A phenylalanine stands out among the mostly polar and charged residues of the site considered here, which spans helices and loops of YjiE, an HTH-type transcriptional regulator from Pseudomonadota. The binder is an antibody Fv, numbered sequentially along each chain. Every structure and binding outcome described here is a computational prediction, not a measurement.

Target sequence: MNFSWLDDFLALDSTGNFSRAAEMRHMTQPAFGRRIKSLEEWIGTELFDRSTHPIRLTVAGEWFRTTATELLEQIAKVPGEARRIAQATSSSLPFAATHALSFTFLPGWLQKFDALTTGGT

Starting Fv: VH: QVQLVQSGAEVKKPGSSVKVSCKASGGSLNDFKVSWVRQAPGQGLEWMGGIYPLFDAANYAQKFQGRVTITADESSAYMELSSLRSEDTAVYYCATGSEEVGDYAFGYWGQGTLVTVSS VL: DIQMTQSPSTLSASVGDRVTITCRASQNIDYLLAWYQQKPGKAPNLLIYKANTLYTGVPSRFSGSGSGTEFTLTISSLQPDDLATYYCQQSNSPYTFGQGTKVEVK

Structure prediction before any mutation:
């Protein structure tokens, strides 16, 4: 499961159109289609009803919209929560261990979450 | 370059069904919506429906809902029109988008299949 | 159901003329319009998509403009090879075509 698939889902929901959603996500329409397919395969059910115009959500898709929005909100909080925990931990940890964790561990994986939450540009 | 090759001309009686095939060469149909467009003699173009092969999901123009069925596999698409009438006499085209045009337009067209409905 | 209305239905012009064909949508379709050329006995060929983007391989004398409900196809200098019927097509609500504009030699 790729977290950027949540942004892809929301783009298709808002546009009802694969080509327009692909443009919003800065990719070709075939690439976008495969990402939506991958998300639905991972979920195990269709999230979009493609027999309608515009493309609409299934019942499962309506549930997933709420879930995807909540997940993206929680991901957006991760950098702030991690920094707060690191500050609290540094008041209670030996200086050398805290320093090493702060410089080498935190920036790399937080940057990956930031890229996913900001749309990966 | 994708080329779309359609099955040959058909002569049908009223009330019967016809199934037209469209085969892709030089590529796959999975990437784009495959549409069926017809043209009666001396008339304009009319979209009948299309399928996203990747999703096995079709949608149809309201006029043809209930009479048309569109299916596909990775190399071919099929259109079946039932309860034929004389006004269904037309050339039937398959058409797809491309990497350049996506679903905004039809970049690739088959050569057309004449279906004649007569007693 | 988005209706597409083309004008004129038939157009007589001489080689070298500037030719303009208009297409009107019954509701806002943004930029979601394509233009096709069709010669007798042949499949249509794409000319313009997204209202004003020239399809690869199409001569630069063809251009498109407009947005919303009003769109124009222009041929800057008509060539003999351009004598054909032209169709607009919206892609906002799956697809509908205009009724066609036949371009003939005067």
């Amino acid at each position: 499961m790729n977290f950027s698939w949540l942004d892809d889902f929301l783009a298709l929901d808002s546009t009802g159109n694969f080509s327009r959603a692909a443009e919003m996500r800065h990719m070709t329409q075939p690439a976008f289609g495969r990402r939506i397919k991958s998300l639905e395969e991972w979920i195990g059910t269709e999230l979009f009803d493609r027999s309608t115009h515009p493309i609409r959500l299934t019942v499962a898709g309506e549930w997933f919209r709420t879930t995807a929005t909540e997940l993206l909100e929680q991901i957006a909080k991760v950098p702030g929560e991690a920094r707060r925990i690191a500050q609290a931990t540094s008041s209670s940890l030996p200086f050398a261990a805290t320093h090493a964790l702060s410089f080498t561990f935190l920036p790399g994986w937080l940057q990956k979450f930031d890229a996913l939450t900001t749309g990966g540009t | 370059q994708v080329q779309l090759v359609q099955s040959g001309a058909e002569v049908k009686k009223p009330g019967s069904s016809v199934k037209v095939s469209c085969k892709a060469s030089g590529g796959s149909l999975n990437d784009f919506k495959v549409s069926w467009v017809r043209q009666a003699p001396g008339q304009g173009l009319e979209w009948m429906g299309g399928i996203y092969p990747l999703f096995d999901a079709a949608n149809y123009a309201q006029k043809f809902q209930g009479r048309v069925t569109i299916t596909a596999d990775e190399s071919s698409a099929y259109m079946e029109l039932s309860s034929l009438r004389s006004e269904d006499t037309a050339v039937y085209y398959c058409a797809t988008g491309s990497e350049e045009v996506g679903d905004y337009a039809f970049g690739y067209w088959g050569q057309g299949t004449l279906v004649t409905v007569s007693s | 159901d988005i209706q597409m209305t083309q004008s004129p239905s038939t157009l007589s012009a001489s080689v070298g003329d500037r030719v303009t064909i208009t297409c009107r949508a019954s509701q806002n379709i943004d930029y979601l319009l394509a233009w096709y050329q069709q010669k007798p006995g042949k499949a249509p060929n794409l000319l313009i998509y997204k209202a004003n983007t020239l399809y690869t391989g199409v001569p630069s004398r063809f251009s498109g403009s407009g947005s919303g409900t009003e769109f124009t196809l222009t041929i800057s200098s008509l060539q003999p090879d351009d004598l054909a019927t032209y169709y607009c097509q919206q892609s906002n609500s799956p697809y509908t075509f205009g009724q066609g504009t036949k371009v003939e030699v005067k």

In the starting model, CDR-H2 covers the target's Phe18 and the helix bearing Gly33 and Lys37. CDR-H1 meets target Pro30, CDR-H3 meets Ser19 and Glu23, and the light chain reaches Arg20, Glu23 and His53. Each design is made from, and compared with, the template: the best sequence so far.

## Design 1

Heavy-chain D31Y, F32L and F55Y, together with light-chain D30E, are predicted to diminish binding. In CDR-H1, Tyr31 trades a salt bridge to target Arg34 for broader packing and a backbone hydrogen bond to Gln29, while Leu32 stays against Pro30. Light-chain Glu30 keeps the CDR-L1 salt bridge to target Arg20.

In CDR-H2, Tyr55 hydrogen-bonds to target Arg50 but loses the phenylalanine's contacts with Phe18, Gly33 and Ile36, and heavy-chain Leu54 also loses contacts. This looser packing may outweigh the gains, though no single mutation can be blamed.

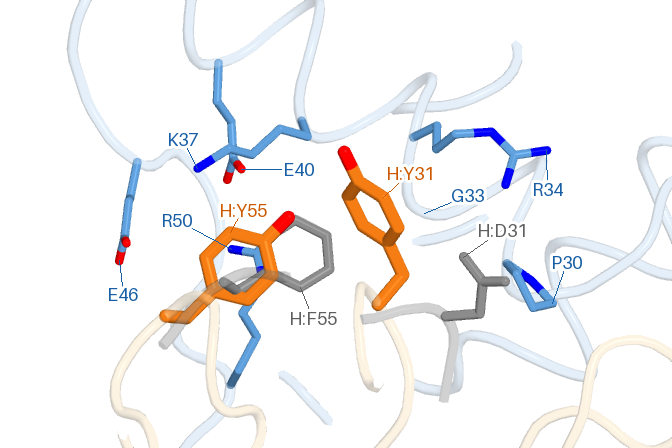
Heavy-chain F55Y and D31Y near target Pro30, Arg34, Lys37 and Arg50, with old side chains gray, new ones orange and target residues blue. The close-ups each come from a single predicted structure, whose polar contacts are dashed; the text goes by what most predictions agree on, which may be fewer bonds.

## Design 2

Light-chain N92I is predicted to be advantageous. Both asparagine and isoleucine at this CDR-L3 position hydrogen-bond to target His53 through the backbone, so the contacts do not explain the gain. Ile92 enters the template.

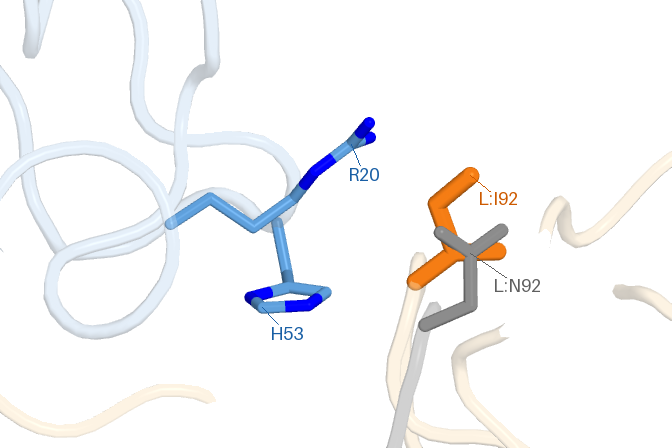
Light-chain N92I with target Arg20 and His53.

## Design 3

With light-chain S91Y, the Fv is a much poorer predicted binder. The CDR-L3 serine only grazes target Asn17 and His53, and the tyrosine variant cannot be docked reliably. There may be too little room for a large ring.

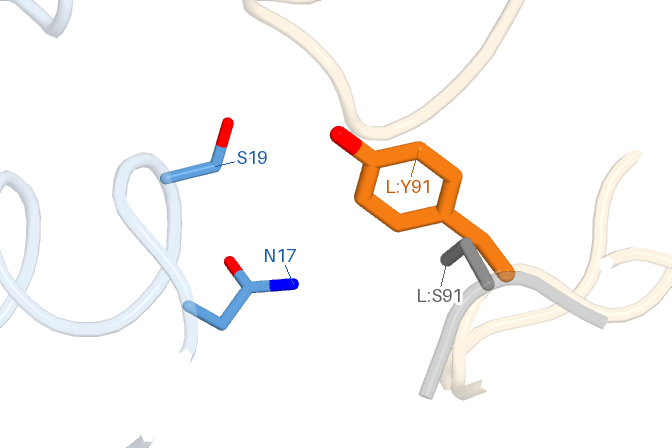
Light-chain S91Y with target Asn17 and Ser19.

## Design 4

Light-chain S91H is predicted to be deleterious, though less so than tyrosine. Histidine, like serine, only brushes target Asn17 and His53. Its added bulk earns no new contact, consistent with a position suited to a small residue. Ser91 stays.

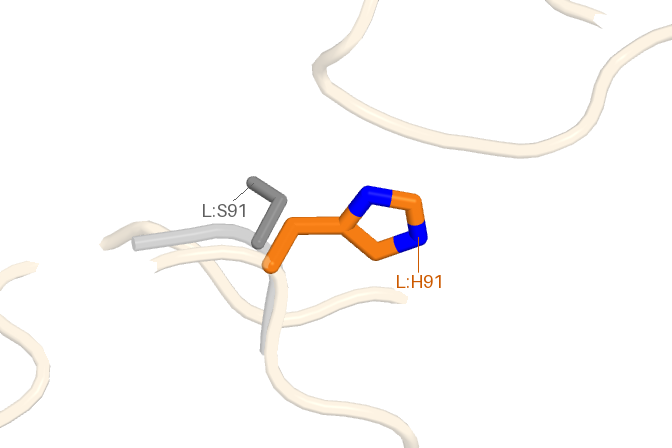
Light-chain S91H, with no target residue near enough to draw.

## Design 5

Heavy-chain G102N is predicted to boost binding. The CDR-H3 glycine scarcely reaches target Ser19 and Gln29, whereas asparagine packs against both. Nearby, heavy-chain Tyr104 gains a hydrogen bond to the backbone of target Arg20. A modest polar side chain plausibly fills a gap on this polar surface and steadies the loop. Asn102 is carried forward.

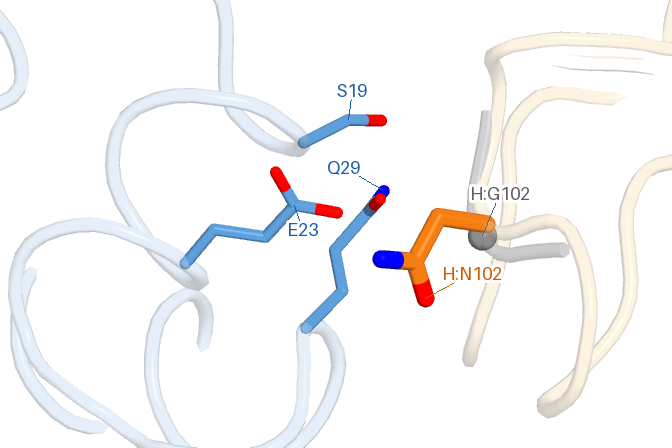
Heavy-chain G102N with target Ser19, Glu23 and Gln29.

## Design 6

Combining heavy-chain F32Y, V101A and F106L with light-chain A51D gives a better predicted binder. Tyr32 in CDR-H1 lies against target Gln29 and Pro30, as phenylalanine did. The other three positions, in CDR-H3 and CDR-L2, make no persistent target contact before or after, and heavy-chain Asn102 loses its packing against target Ser19. The contacts leave the gain unexplained, and all four mutations join the template without individual credit.

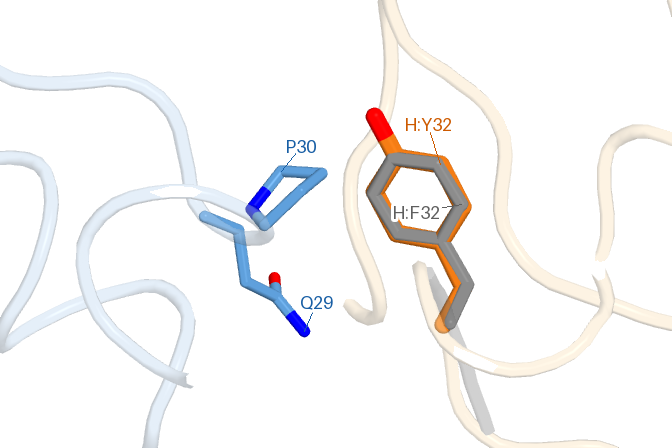
Heavy-chain F32Y with target Gln29 and Pro30.

## Design 7

Heavy-chain D31L is predicted to be severely damaging. In the template, this CDR-H1 aspartate packs against target Pro30, although its initial salt bridge to Arg34 is no longer seen. Leucine yields no dependable model of the complex. A negative charge may still suit this basic neighborhood, but the packing contact alone cannot explain so large a loss.

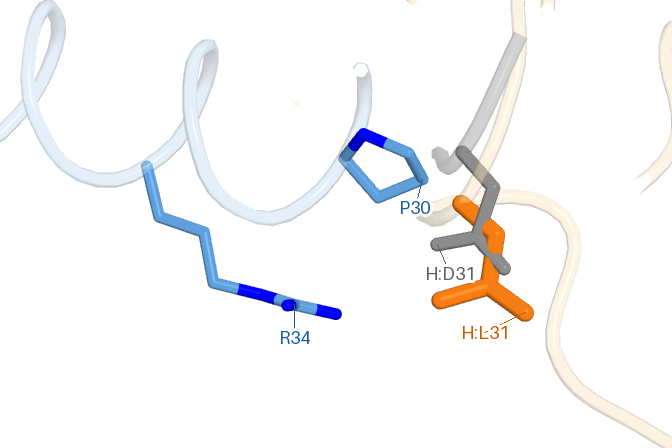
Heavy-chain D31L with target Pro30 and Arg34.

## Design 8

Heavy-chain D31L, Y52I and Y104L plus light-chain Y95I are predicted to diminish binding sharply. The three tyrosines respectively pack against target Phe18, hydrogen-bond to Arg20 and Glu23, and graze His53. Their aliphatic replacements offer neither rings nor hydroxyls, and no credible binding mode emerges. Since D31L alone has a similar effect, this design says little about the tyrosines.

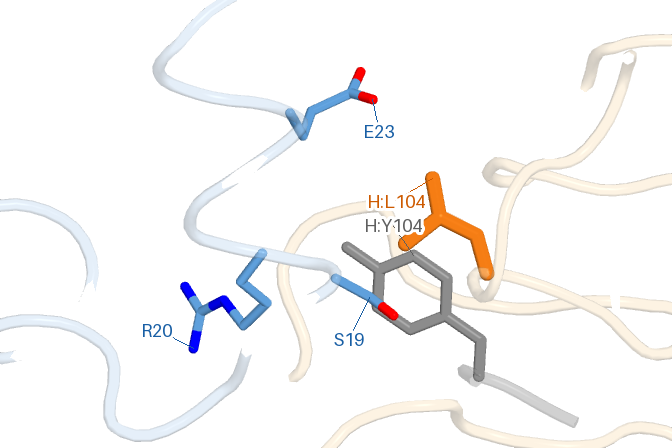
Heavy-chain Y104L with target Ser19, Arg20 and Glu23.

## Design 9

Heavy-chain L54D is predicted to be strongly deleterious. The CDR-H2 leucine rests on target Gly33, Arg34 and Lys37. Aspartate keeps the backbone hydrogen bond to Lys37 and adds a salt bridge to it, but the packing disappears, and heavy-chain Phe55 loses touch with target Ile36. Glycine and the long hydrocarbon stems of arginine and lysine can form a nonpolar surface, and covering it appears to matter more than pairing charges.

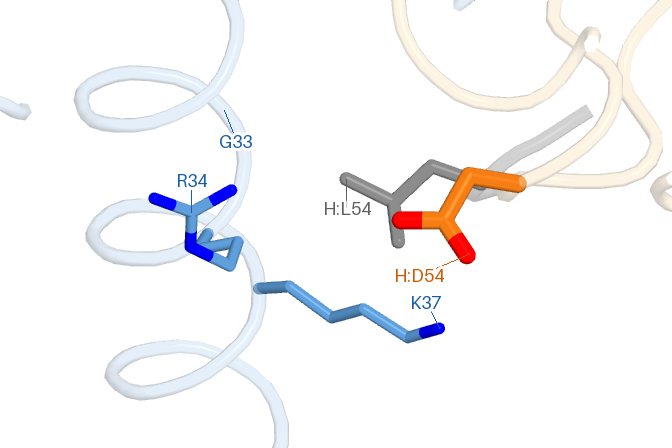
Heavy-chain L54D with target Gly33, Arg34 and Lys37.

## Design 10

A far poorer predicted binder results from heavy-chain Y104N. This CDR-H3 tyrosine packs along target Ser19, Arg20 and Glu23, hydrogen-bonding to Glu23 and the Arg20 backbone. Asparagine manages only a hydrogen bond to Ser19, while heavy-chain Asp103 loses its backbone bond to that serine. Polarity alone seems insufficient without the ring's reach and surface.

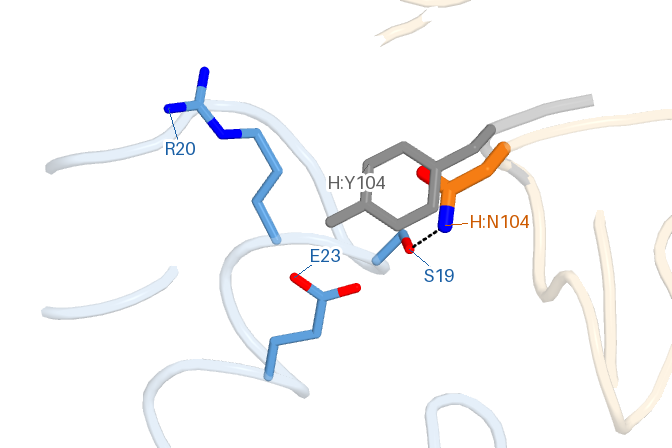
Heavy-chain Y104N with target Ser19, Arg20 and Glu23.

## Design 11

Heavy-chain N102Q and D103T with light-chain S91L and I92N are predicted to be highly damaging. In the template, Asn102 packs against target Gln29, and Asp103 hydrogen-bonds to Ser19 and Gln29. The variant's placement is too uncertain to assign contacts. It may disturb this CDR-H3 network, but it also enlarges Ser91 and reverses the favorable N92I, so the causes cannot be separated.

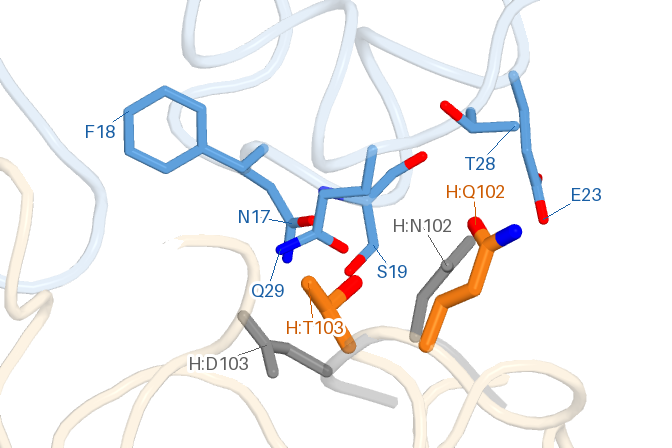
Heavy-chain D103T and N102Q laid onto the template's pose, with target Ser19, Glu23 and Gln29.

## Design 12

Light-chain Y55R is predicted to be neutral. Neither residue at this CDR-L2 position holds a lasting contact with the target, which probably explains why so different a side chain is tolerated. The template keeps tyrosine.

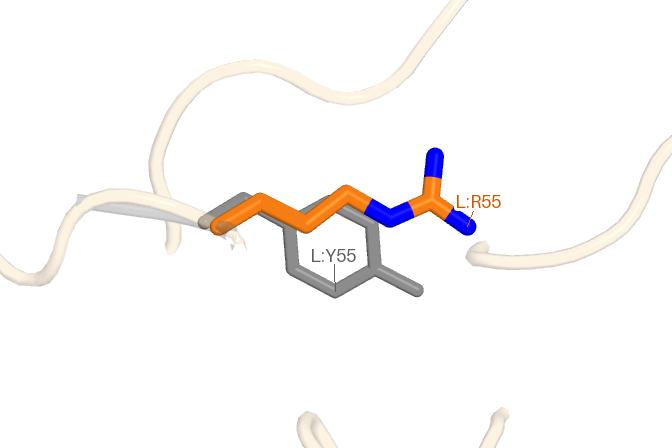
Light-chain Y55R, with no target residue within drawing range.

## Design 13

Predicted binding falls steeply with heavy-chain Y52D. The CDR-H2 tyrosine packs against target Phe18, and with aspartate the Fv finds no reliable position. A short, charged side chain is probably a poor partner for that nonpolar ring.

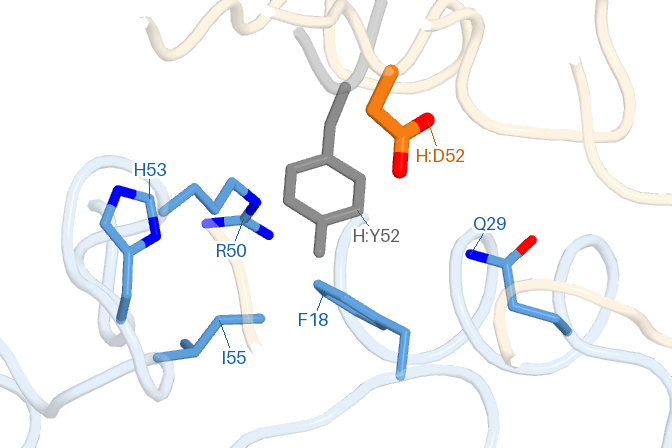
Heavy-chain Y52D with target Phe18, Arg50 and His53.

## Design 14

Heavy-chain Y52L is a poorer predicted binder, though the loss is smaller than with aspartate. Leucine retains contact with target Phe18 and adds one with Arg50. Together, the two designs suggest that nonpolar bulk does part of the job and an aromatic ring does it better. Tyr52 remains.

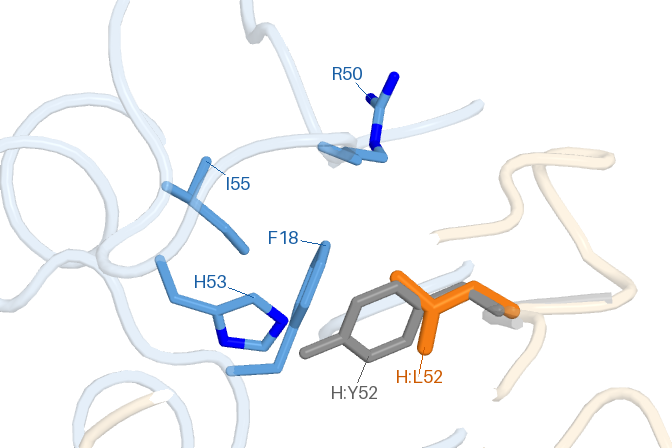
Heavy-chain Y52L with target Phe18, Arg50 and Ile55.

## Design 15

Heavy-chain D31Q, F55L and Y104H, combined with light-chain D30S, are predicted to be very deleterious. The mutations remove Asp31's charge, shrink Phe55 where it spans target Phe18, Gly33, Ile36, Lys37 and Arg50, and shorten Tyr104's reach toward Glu23. Serine also cannot reproduce light-chain Asp30's salt bridge to target Arg20. No trustworthy complex is obtained, and any of these changes could contribute.

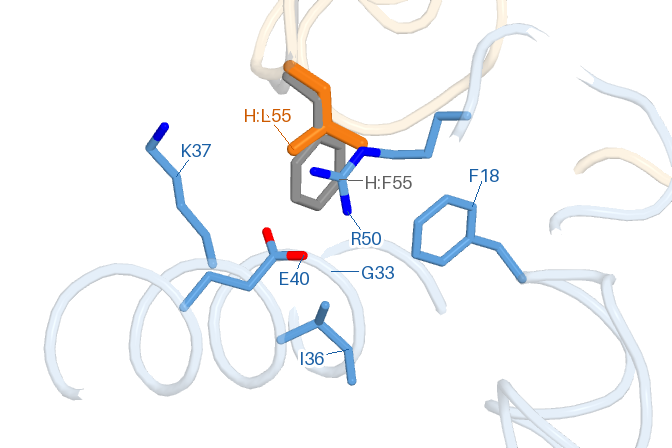
Heavy-chain F55L laid onto the template's pose, with target Phe18, Gly33, Ile36, Lys37 and Arg50.

## Design 16

Heavy-chain Y32D, L54Q and D103E with light-chain S91R are predicted to diminish binding greatly. Polar residues replace Tyr32, which covers target Gln29 and Pro30, and Leu54, which covers Gly33, Arg34 and Lys37, while the other two side chains lengthen. Lost packing and crowding are both plausible, but without a dependable docked model neither can be singled out.

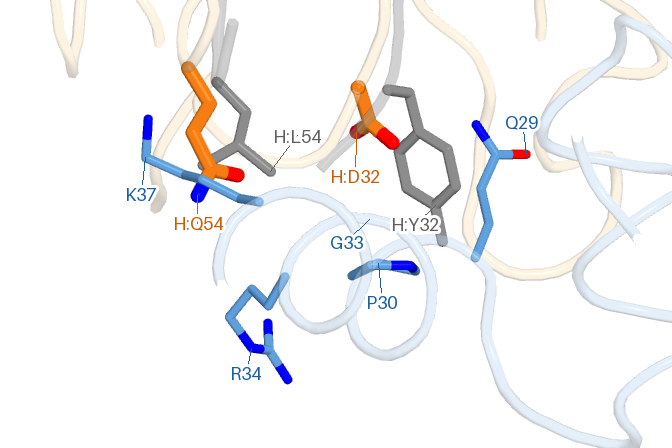
Heavy-chain L54Q and Y32D laid onto the template's pose, with target Gln29, Pro30, Gly33, Arg34 and Lys37.

## The resulting Fv

Design 6 is the best overall, a far better predicted binder than the starting Fv, with a confidently modelled interface. It carries heavy-chain F32Y, V101A, G102N and F106L, and light-chain A51D and N92I.

Final Fv: VH: QVQLVQSGAEVKKPGSSVKVSCKASGGSLNDYKVSWVRQAPGQGLEWMGGIYPLFDAANYAQKFQGRVTITADESSAYMELSSLRSEDTAVYYCATGSEEANDYALGYWGQGTLVTVSS VL: DIQMTQSPSTLSASVGDRVTITCRASQNIDYLLAWYQQKPGKAPNLLIYKDNTLYTGVPSRFSGSGSGTEFTLTISSLQPDDLATYYCQQSISPYTFGQGTKVEVK

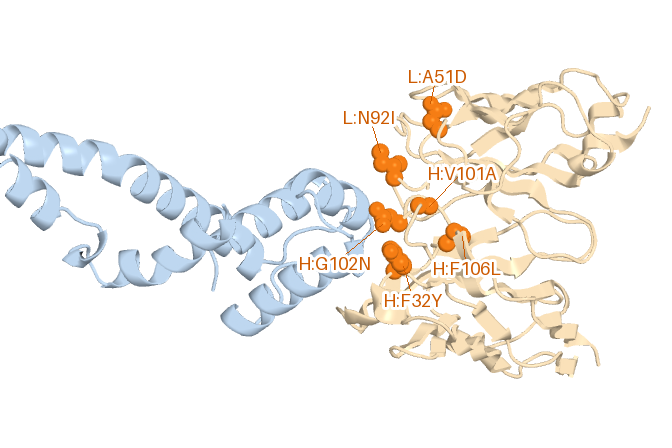
The whole final complex, with the target pale blue, the binder pale orange and the side chains that differ from the start as orange spheres.

The predictions favor a nonpolar CDR-H2 over target Phe18 and the Gly33–Lys37 stretch, with aromatic heavy-chain Tyr52 and aliphatic Leu54. Heavy-chain Phe55 packs broadly there too, though it is never mutated alone. Around target Ser19, Arg20, Glu23 and Gln29, they favor heavy-chain Asn102 over glycine, and Tyr104 for its combination of ring and hydrogen bonds, with Asp103 bonding alongside.

Heavy-chain Asp31 and Tyr32 cover target Pro30. On the light chain, Ile92 is preferred to asparagine beside target His53, while Asp30 and Lys50 form salt bridges with target Arg20 and Glu23 whose individual value is untested. The predictions argue against aspartate at heavy-chain 52 or 54, leucine at heavy-chain 31, a short replacement for heavy-chain Tyr104, and bulky rings at light-chain 91.